# Mutating a helical minibinder against a Schleiferia thermophila UPF0235 protein

A tryptophan on a loop, close to an isoleucine and a lysine on a strand, marks the site on the target, UPF0235 protein DES35_101767 from Schleiferia thermophila. The binder is a helical miniprotein of 85 residues.

Target sequence: MIWINDAIIMTVKIEAKPNSRKNIIEVVDDFTLKVRIASPPVEGRANKVLIEYLSEIFEISKSKIHLIKGQSSKIKWIKIDLEEDEYRTKIEKIRNHHR

Starting binder sequence: SEEADRDREASVTIIAGLVGQAFYFKRHGAPERHIESARRALLMMVADVRDNEEFRGRVRALLEAAAARPELKGLFREVLRALEQ

Folding the sequences together gives this model.
């Protein structure tokens, strides 16, 4: 009701680890993800691979995923342009499939 | 500088998201640790903007609107106090 009329910004904290053999995601809570990135720890490349992977996993365009803060840090803050209920559905799908 | 303002803008965006997430956690009955995590992050992020009155003012308005709602009034008033230090 009141909450539904105020669209929230889907701001997601990413704990990123490059140098992985595969891209792996773990849902810590609805707005905190641990992501192992299949990329060398070169800032521009790892961030690009991260966004591509998130686009794949959330099944949304890369244009809806914005790295807001933490470009050079293992702790990153991402904005995802999804409505709350759609975001929640995506997160539950990820949680259930261990992706 | 423009770089500092971009960083403050990023912090404002994150603060807005954390406010919404705190309400989300409250309405969905999330464990208290999730609300506590949002609180700690909010306290950290307001430190990024309180040294610039334009950004501080924008965050003040956001937190005042959030504190006008009853669900987490105490939390947002605490963050407001930290913003105004």
């Amino acid at each position: 009701m009141i909450w539904i009329n105020d669209a929230i910004i889907m701001t997601v904290k990413i704990e990123a680890k490059p140098n992985s053999r595969k891209n792996i995601i773990e849902v810590v809570d609805d707005f905190t993800l641990k992501v192992r990135i299949a990329s060398p720890p070169v800032e521009g490349r790892a961030n690009k691979v991260l966004i591509e992977y998130l686009s794949e996993i959330f099944e949304i365009s890369k244009s809806k995923i914005h790295l807001i803060k933490g470009q050079s840090s293992k702790i990153k803050w991402i904005k995802i342009d999804l409505e709350e209920d759609e975001y929640r559905t995506k997160i539950e799908k990820i949680r259930n499939h261990h992706r | 500088s423009e770089e500092a303002d971009r960083d403050r803008e990023a912090s404002v965006t994150i603060i807005a998201g954390l406010v919404g997430q705190a309400f989300y956690f409250k309405r969905h009955g999330a464990p208290e640790r999730h609300i506590e995590s949002a609180r700690r992050a909010l306290l950290m992020m307001v430190a990024d903007v309180r040294d610039n009155e334009e950004f501080r003012g924008r965050v003040r308005a956001l937190l005042e609107a959030a504190a006008a709602r009853p669900e987490l009034k105490g939390l947002f008033r605490e963050v407001l106090r930290a913003l105004e230090q």

All structures and binding changes here are computed predictions, not experimental observations. Each design is built from and compared with the parent sequence, meaning the best binder so far.

## 1. A41L

Ala41, on binder helix 2, rests against target Trp77. With A41L, predicted binding is essentially unaffected, and the parent sequence stays. Leucine keeps that contact and also reaches target Lys13, so there seems to be room for bulk but little reward.

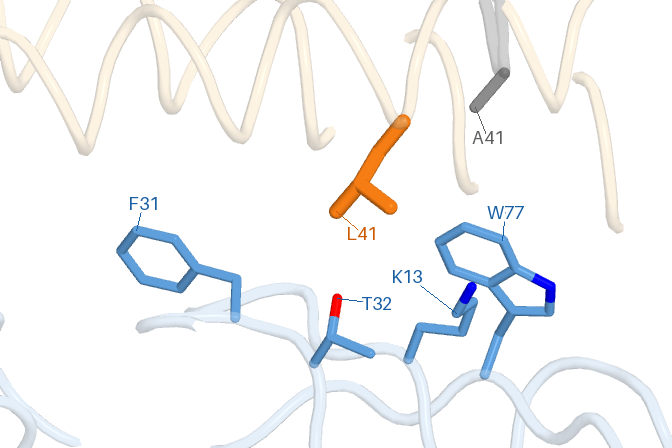
A41L with target Lys13, Phe31, Thr32 and Trp77, showing the old side chain in gray, the new in orange and target residues in blue. The close-ups each come from a single predicted structure, whose polar contacts are dashed; some don't hold up in repeat predictions, and the text doesn't count them.

## 2. I14E

Ile14, on binder helix 1, lies against target Ile68, Lys69 and Trp77. The binder with I14E is predicted to underperform the parent sequence and is dropped. In a different pose, glutamate still touches target Ile68 but pairs with Lys79. A charge probably suits this largely nonpolar patch poorly.

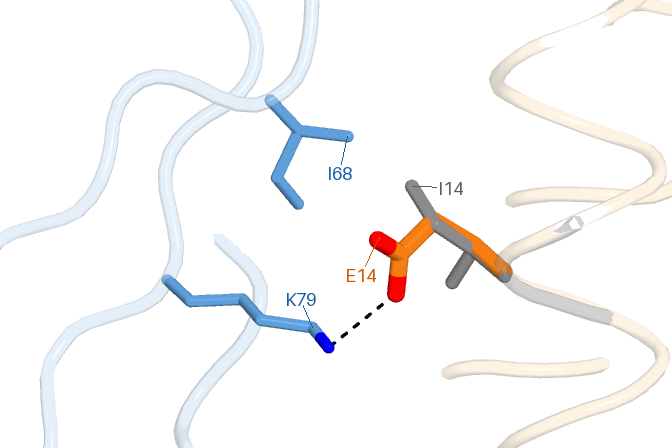
I14E with target Ile68 and Lys79, the old binder overlaid on the new pose.

## 3. G17K

Gly17, on binder helix 1, grazes target Thr11. The G17K variant loses a great deal of predicted affinity and is discarded. Lysine finds no stable partner, the pose shifts, and binder Gln21 loses its hydrogen bond to the target's Thr11 backbone. A long side chain may prevent the helix from approaching closely.

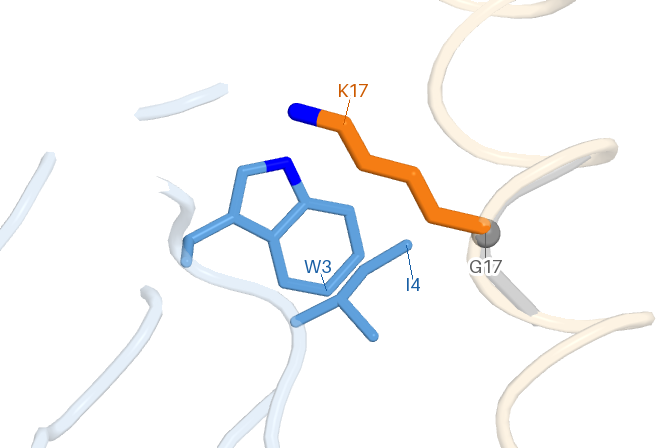
G17K with target Trp3 and Ile4, the old binder overlaid on the new pose.

## 4. Y24H and R69K

Binder Tyr24, on helix 1, contacts target Ile8 and Glu84, while binder Arg69, in a loop, brushes target Ile2. What the pair does is leave modelled binding about as it was, so neither is kept. Histidine gives up Ile8 but hydrogen-bonds to Glu84, perhaps an even trade. The lysine only skims target Trp3.

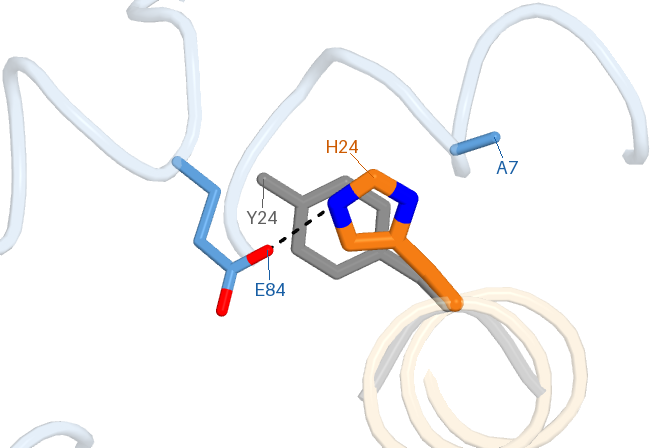
Y24H with target Ala7 and Glu84, the old binder overlaid on the new pose.

## 5. A10T and Q21M

On binder helix 1, Ala10 touches target Lys69, and Gln21 lies against target Thr11, hydrogen-bonding to its backbone. With these mutations, predicted binding suffers, and the parent sequence stands.

Threonine adds contact with target Ile68, and methionine moves onto target Phe31. The shifted pose loses the backbone bond and the polar links from binder Asp7 and Ser11 to target Lys69. Either mutation could be responsible.

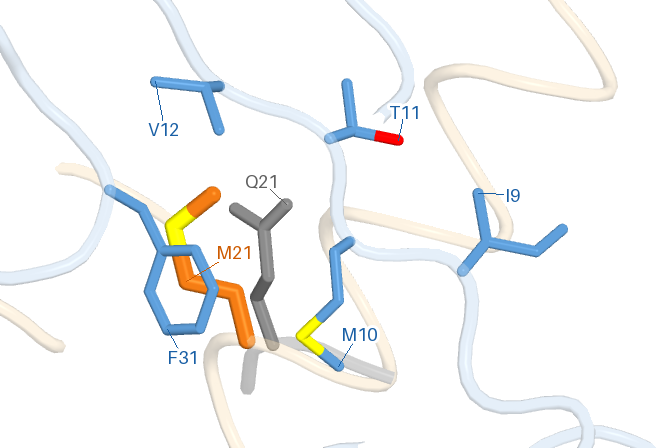
Q21M with target Ile9, Met10, Thr11, Val12 and Phe31.

## 6. Q21Y, Y24I and M45W

Binder Gln21 bonds to target Thr11, Tyr24 meets target Ile8 and Glu84, and Met45, on helix 2, leans on target Trp77. This binder falls far below the parent sequence in predicted binding and is dropped. No reliable pose emerges, so contacts cannot explain the loss.

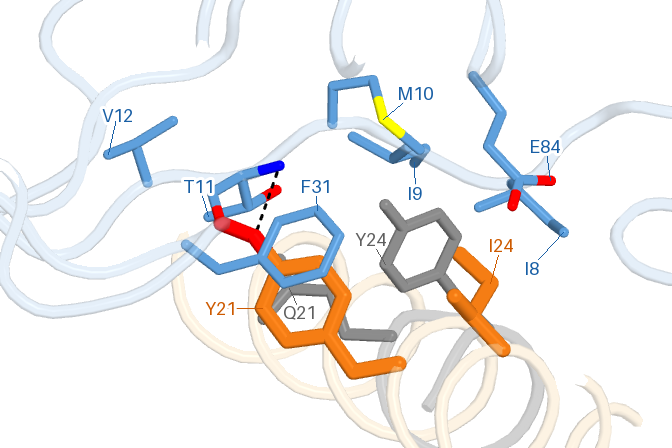
Q21Y and Y24I with target Ile8 through Val12, Phe31 and Glu84.

## 7. Q21L

Binder Gln21, partner of the target's Thr11 backbone, now changes alone. The Q21L variant loses predicted affinity and is set aside. Like methionine, leucine settles on target Phe31 in a shifted pose. Neither side chain can replace the amide's hydrogen bond, which is the likely cost.

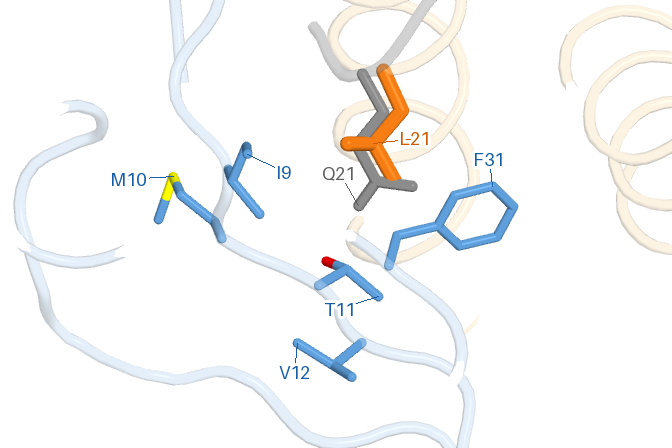
Q21L with target Ile9, Met10, Thr11, Val12 and Phe31.

## 8. H34S

His34, on binder helix 2, has no lasting target contact. What H34S does is boost predicted binding, and it enters the parent sequence.

Serine touches and hydrogen-bonds to target Asp30. Binder Leu18, Phe25 and Ala38 also gain contacts with target Trp77, Asp30 and Phe31, respectively. A small polar side chain may let the helices settle closer to this acidic loop.

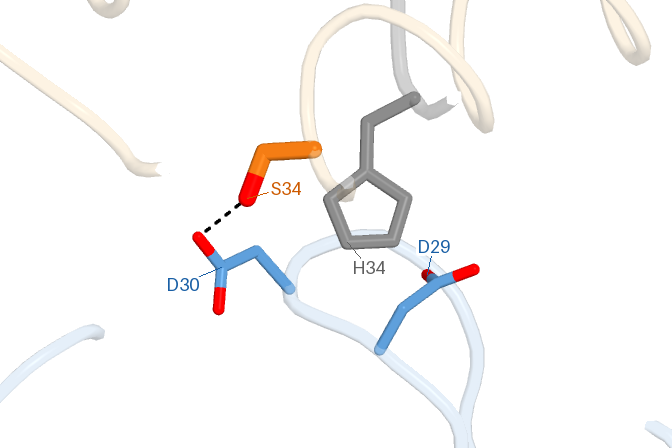
H34S with target Asp29 and Asp30.

## 9. Q21R

Binder Gln21 now contacts target Met10, Thr11 and Phe31, with its backbone bond intact. For Q21R, computed binding is about the same, and glutamine stays. Although the pose shifts, arginine retains the bond to Thr11 and the contact with Phe31. This suggests that the position needs a hydrogen-bond donor, which leucine lacks.

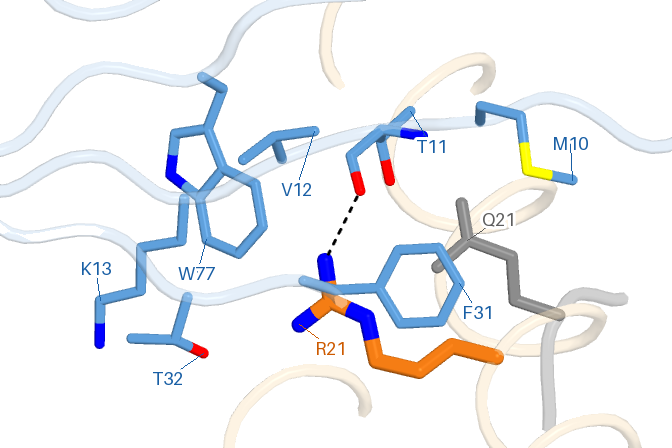
Q21R with target Met10 through Lys13, Phe31, Thr32 and Trp77.

## 10. F23H and F25A

On binder helix 1, Phe23 currently has no stable partner, while Phe25 touches target Met10, Asp30, Phe31 and Arg88. The binder with both mutations roughly matches the parent sequence in the prediction and is not adopted.

Histidine remains unengaged, and alanine makes only glancing contacts. A new hydrogen bond from binder Tyr24 to target Asp85 may offset the lost packing.

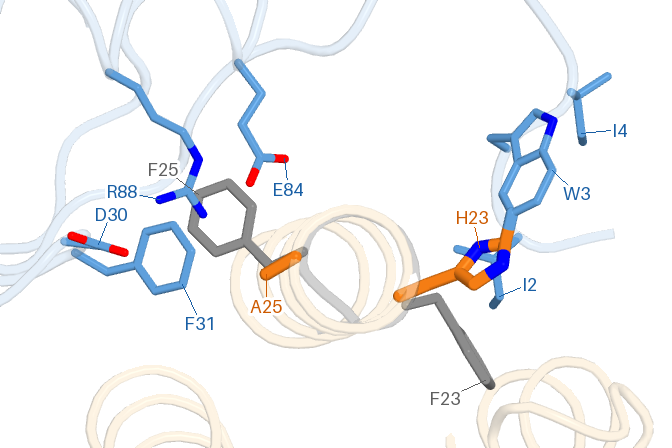
F25A and F23H with target Ile2, Trp3, Ile4, Asp30, Phe31, Glu84 and Arg88.

## 11. F25Q

Binder Phe25, set against target Met10, Asp30, Phe31 and Arg88, changes alone. The F25Q variant keeps about the same predicted affinity, leaving the parent sequence unchanged. Glutamine just brushes Phe31, but the pose shifts and binder Tyr24 takes up target Asp30 and Phe31. The neighboring ring apparently can compensate.

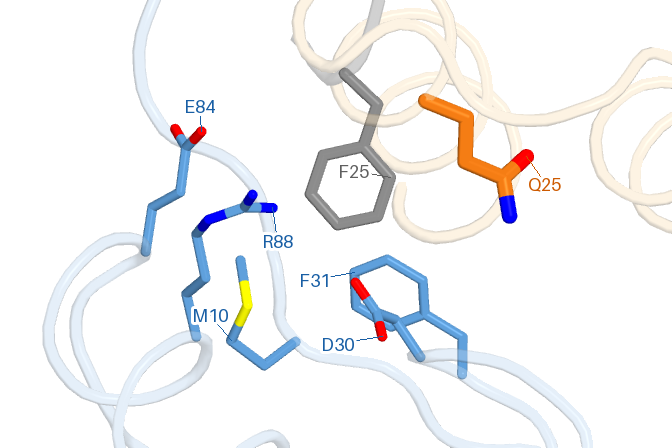
F25Q with target Met10, Asp30, Phe31, Glu84 and Arg88.

## 12. R27S and S37R

Binder Arg27, on helix 1, grazes target Ile4, and Ser37, on helix 2, hydrogen-bonds to target Asp29. What these mutations do is strengthen predicted binding, and both are carried forward.

Binder Ser27 holds no steady contact, while Arg37 forms a salt bridge with target Asp29 and lies against Thr32. The pose shifts, bringing binder Tyr24 onto target Asp30 and Phe31. The charge pair is a plausible cause, though neither mutation is tested alone.

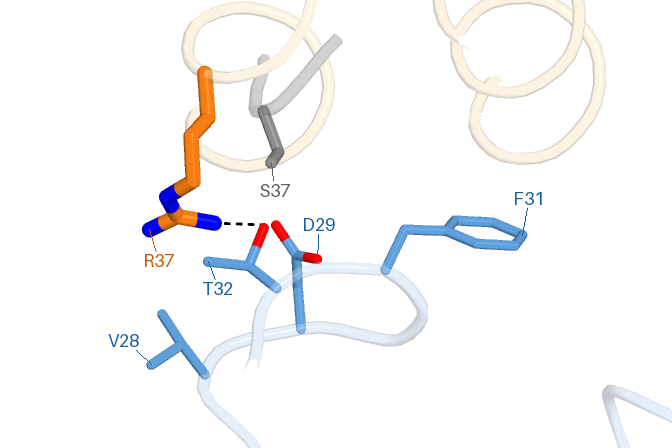
S37R with target Val28, Asp29, Phe31 and Thr32.

## 13. V19L, F23H and R37K

Binder Val19, on helix 1, skims target Trp3, Phe23 touches target Ile4, and Arg37 engages target Asp29 and Thr32. With these three mutations, predicted binding suffers badly, and none is kept.

Leucine rests on Trp3, histidine scarcely reaches Ile4, and lysine keeps the salt bridge but loses Thr32. Binder Ala41 also leaves target Trp77. Scattered packing losses may add up, but no single mutation can be blamed.

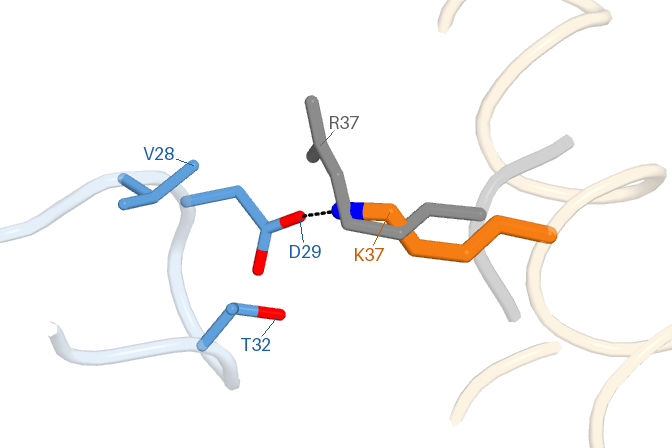
R37K with target Val28, Asp29 and Thr32.

## 14. I14V, R37K and R69K

Binder Ile14 contacts target Thr11, Ile68, Lys69 and Trp77. Binder Arg37 meets target Asp29 and Thr32, and Arg69 brushes target Met1. The mutated binder is predicted to underperform the parent sequence and is dropped.

Valine loses Thr11, binder Lys37 again misses Thr32, and binder Lys69 has no stable partner. The pose shifts, taking binder Tyr24 off target Asp30 and Phe31. Both designs containing R37K lose ground, hinting that arginine's broad guanidinium group offers more than charge.

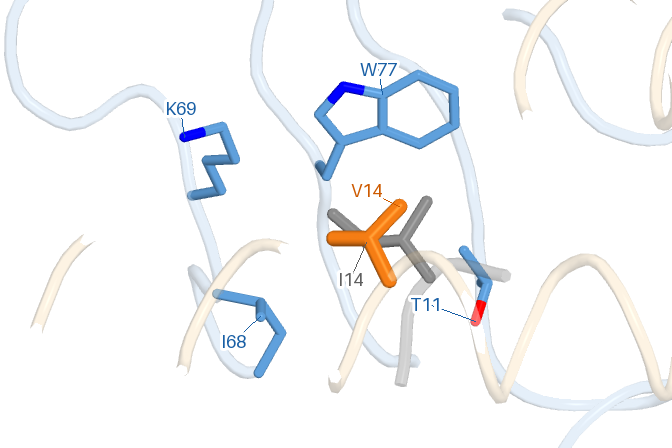
I14V with target Thr11, Ile68, Lys69 and Trp77.

## 15. S27R, M44E and L62I

Binder Ser27 and Met44, on helices 1 and 2, lack steady target contacts, while Leu62, on helix 3, touches target Trp3. This variant gains predicted affinity and becomes the parent sequence.

The restored Arg27 forms a salt bridge with target Glu84. Binder Ile62 stays on target Trp3, now joined by binder Phe23, and the new glutamate has no lasting partner. Both the bridge and the packing may help, but their shares are unresolved.

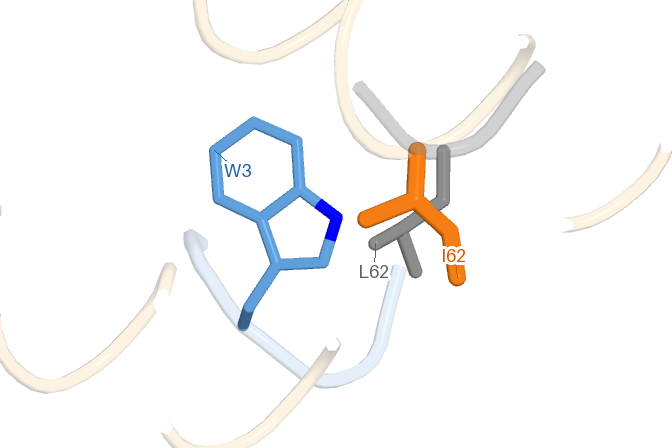
L62I with target Trp3.

## 16. S34R and A65D

Binder Ser34 now sits against target Asp29, and Ala65, on helix 3, grazes target Trp3. What the pair does is sharply reduce predicted binding, so the parent sequence stays.

Arginine bridges to target Asp30 and Glu84 but approaches the like-charged Arg88. Aspartate hydrogen-bonds to target Trp3 and the Ile2 backbone. Meanwhile, binder Tyr24 loses target Asp30 and Phe31. Repulsion, displacement of the tyrosine or partial burial of the aspartate could outweigh the new bonds.

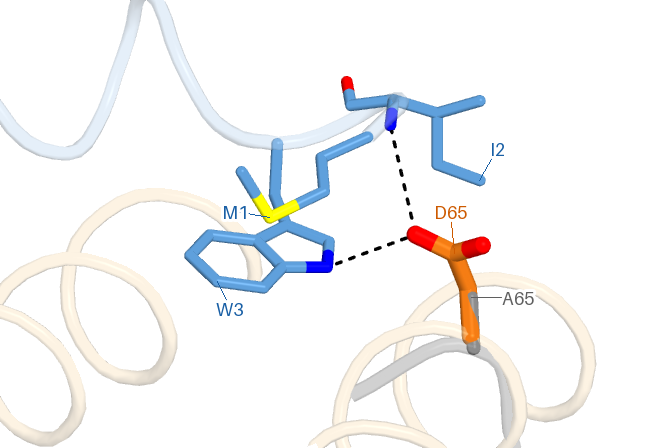
A65D with target Met1, Ile2 and Trp3, the old binder overlaid on the new pose.

## The best design and what the target favors

Design 15 is the best overall, with far stronger predicted binding than the start and a confidently modelled interface. Its net mutations are H34S, S37R, M44E and L62I.

Final binder sequence: SEEADRDREASVTIIAGLVGQAFYFKRHGAPERSIERARRALLEMVADVRDNEEFRGRVRAILEAAAARPELKGLFREVLRALEQ

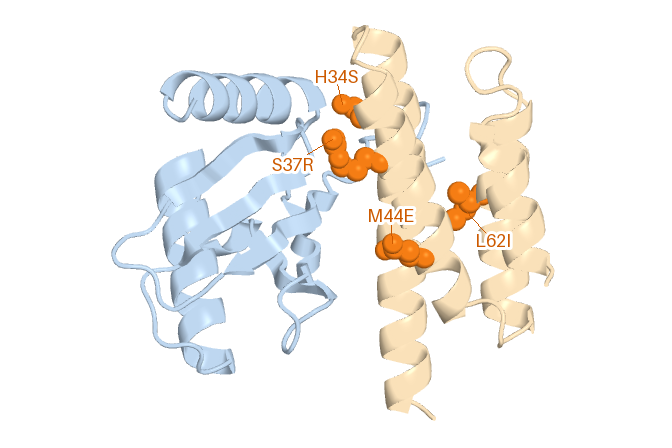
The final complex, with the target in pale blue, the binder in pale orange and side chains that differ from the start as orange spheres.

The predictions favor nonpolar binder residues around target Trp77, supplied by Ile14, Leu18, Ala41 and Met45. Nearby, binder Asp7, Ser11 and Asp48 give target Lys69 polar partners. Target Trp3 takes a second nonpolar cluster, made of binder Val19, Phe23, Ile62 and Ala66.

They also favor glycine over lysine at binder position 17, a hydrogen-bond donor at 21 for the target's Thr11 backbone, and a small polar residue at 34. Binder Arg37 and Arg27 complement target Asp29 and Glu84, though neither is tested alone. Binder Tyr24 combines packing and hydrogen bonding around target Asp30, Phe31 and Arg88, while position 25 appears tolerant.

The changes to avoid in the binder are an acid at 14, a long charged side chain at 17, a nonpolar residue at 21 and, less certainly, lysine at 37 or arginine at 34 alongside aspartate at 65. In these models, added contacts often fail to pay when existing ones are lost.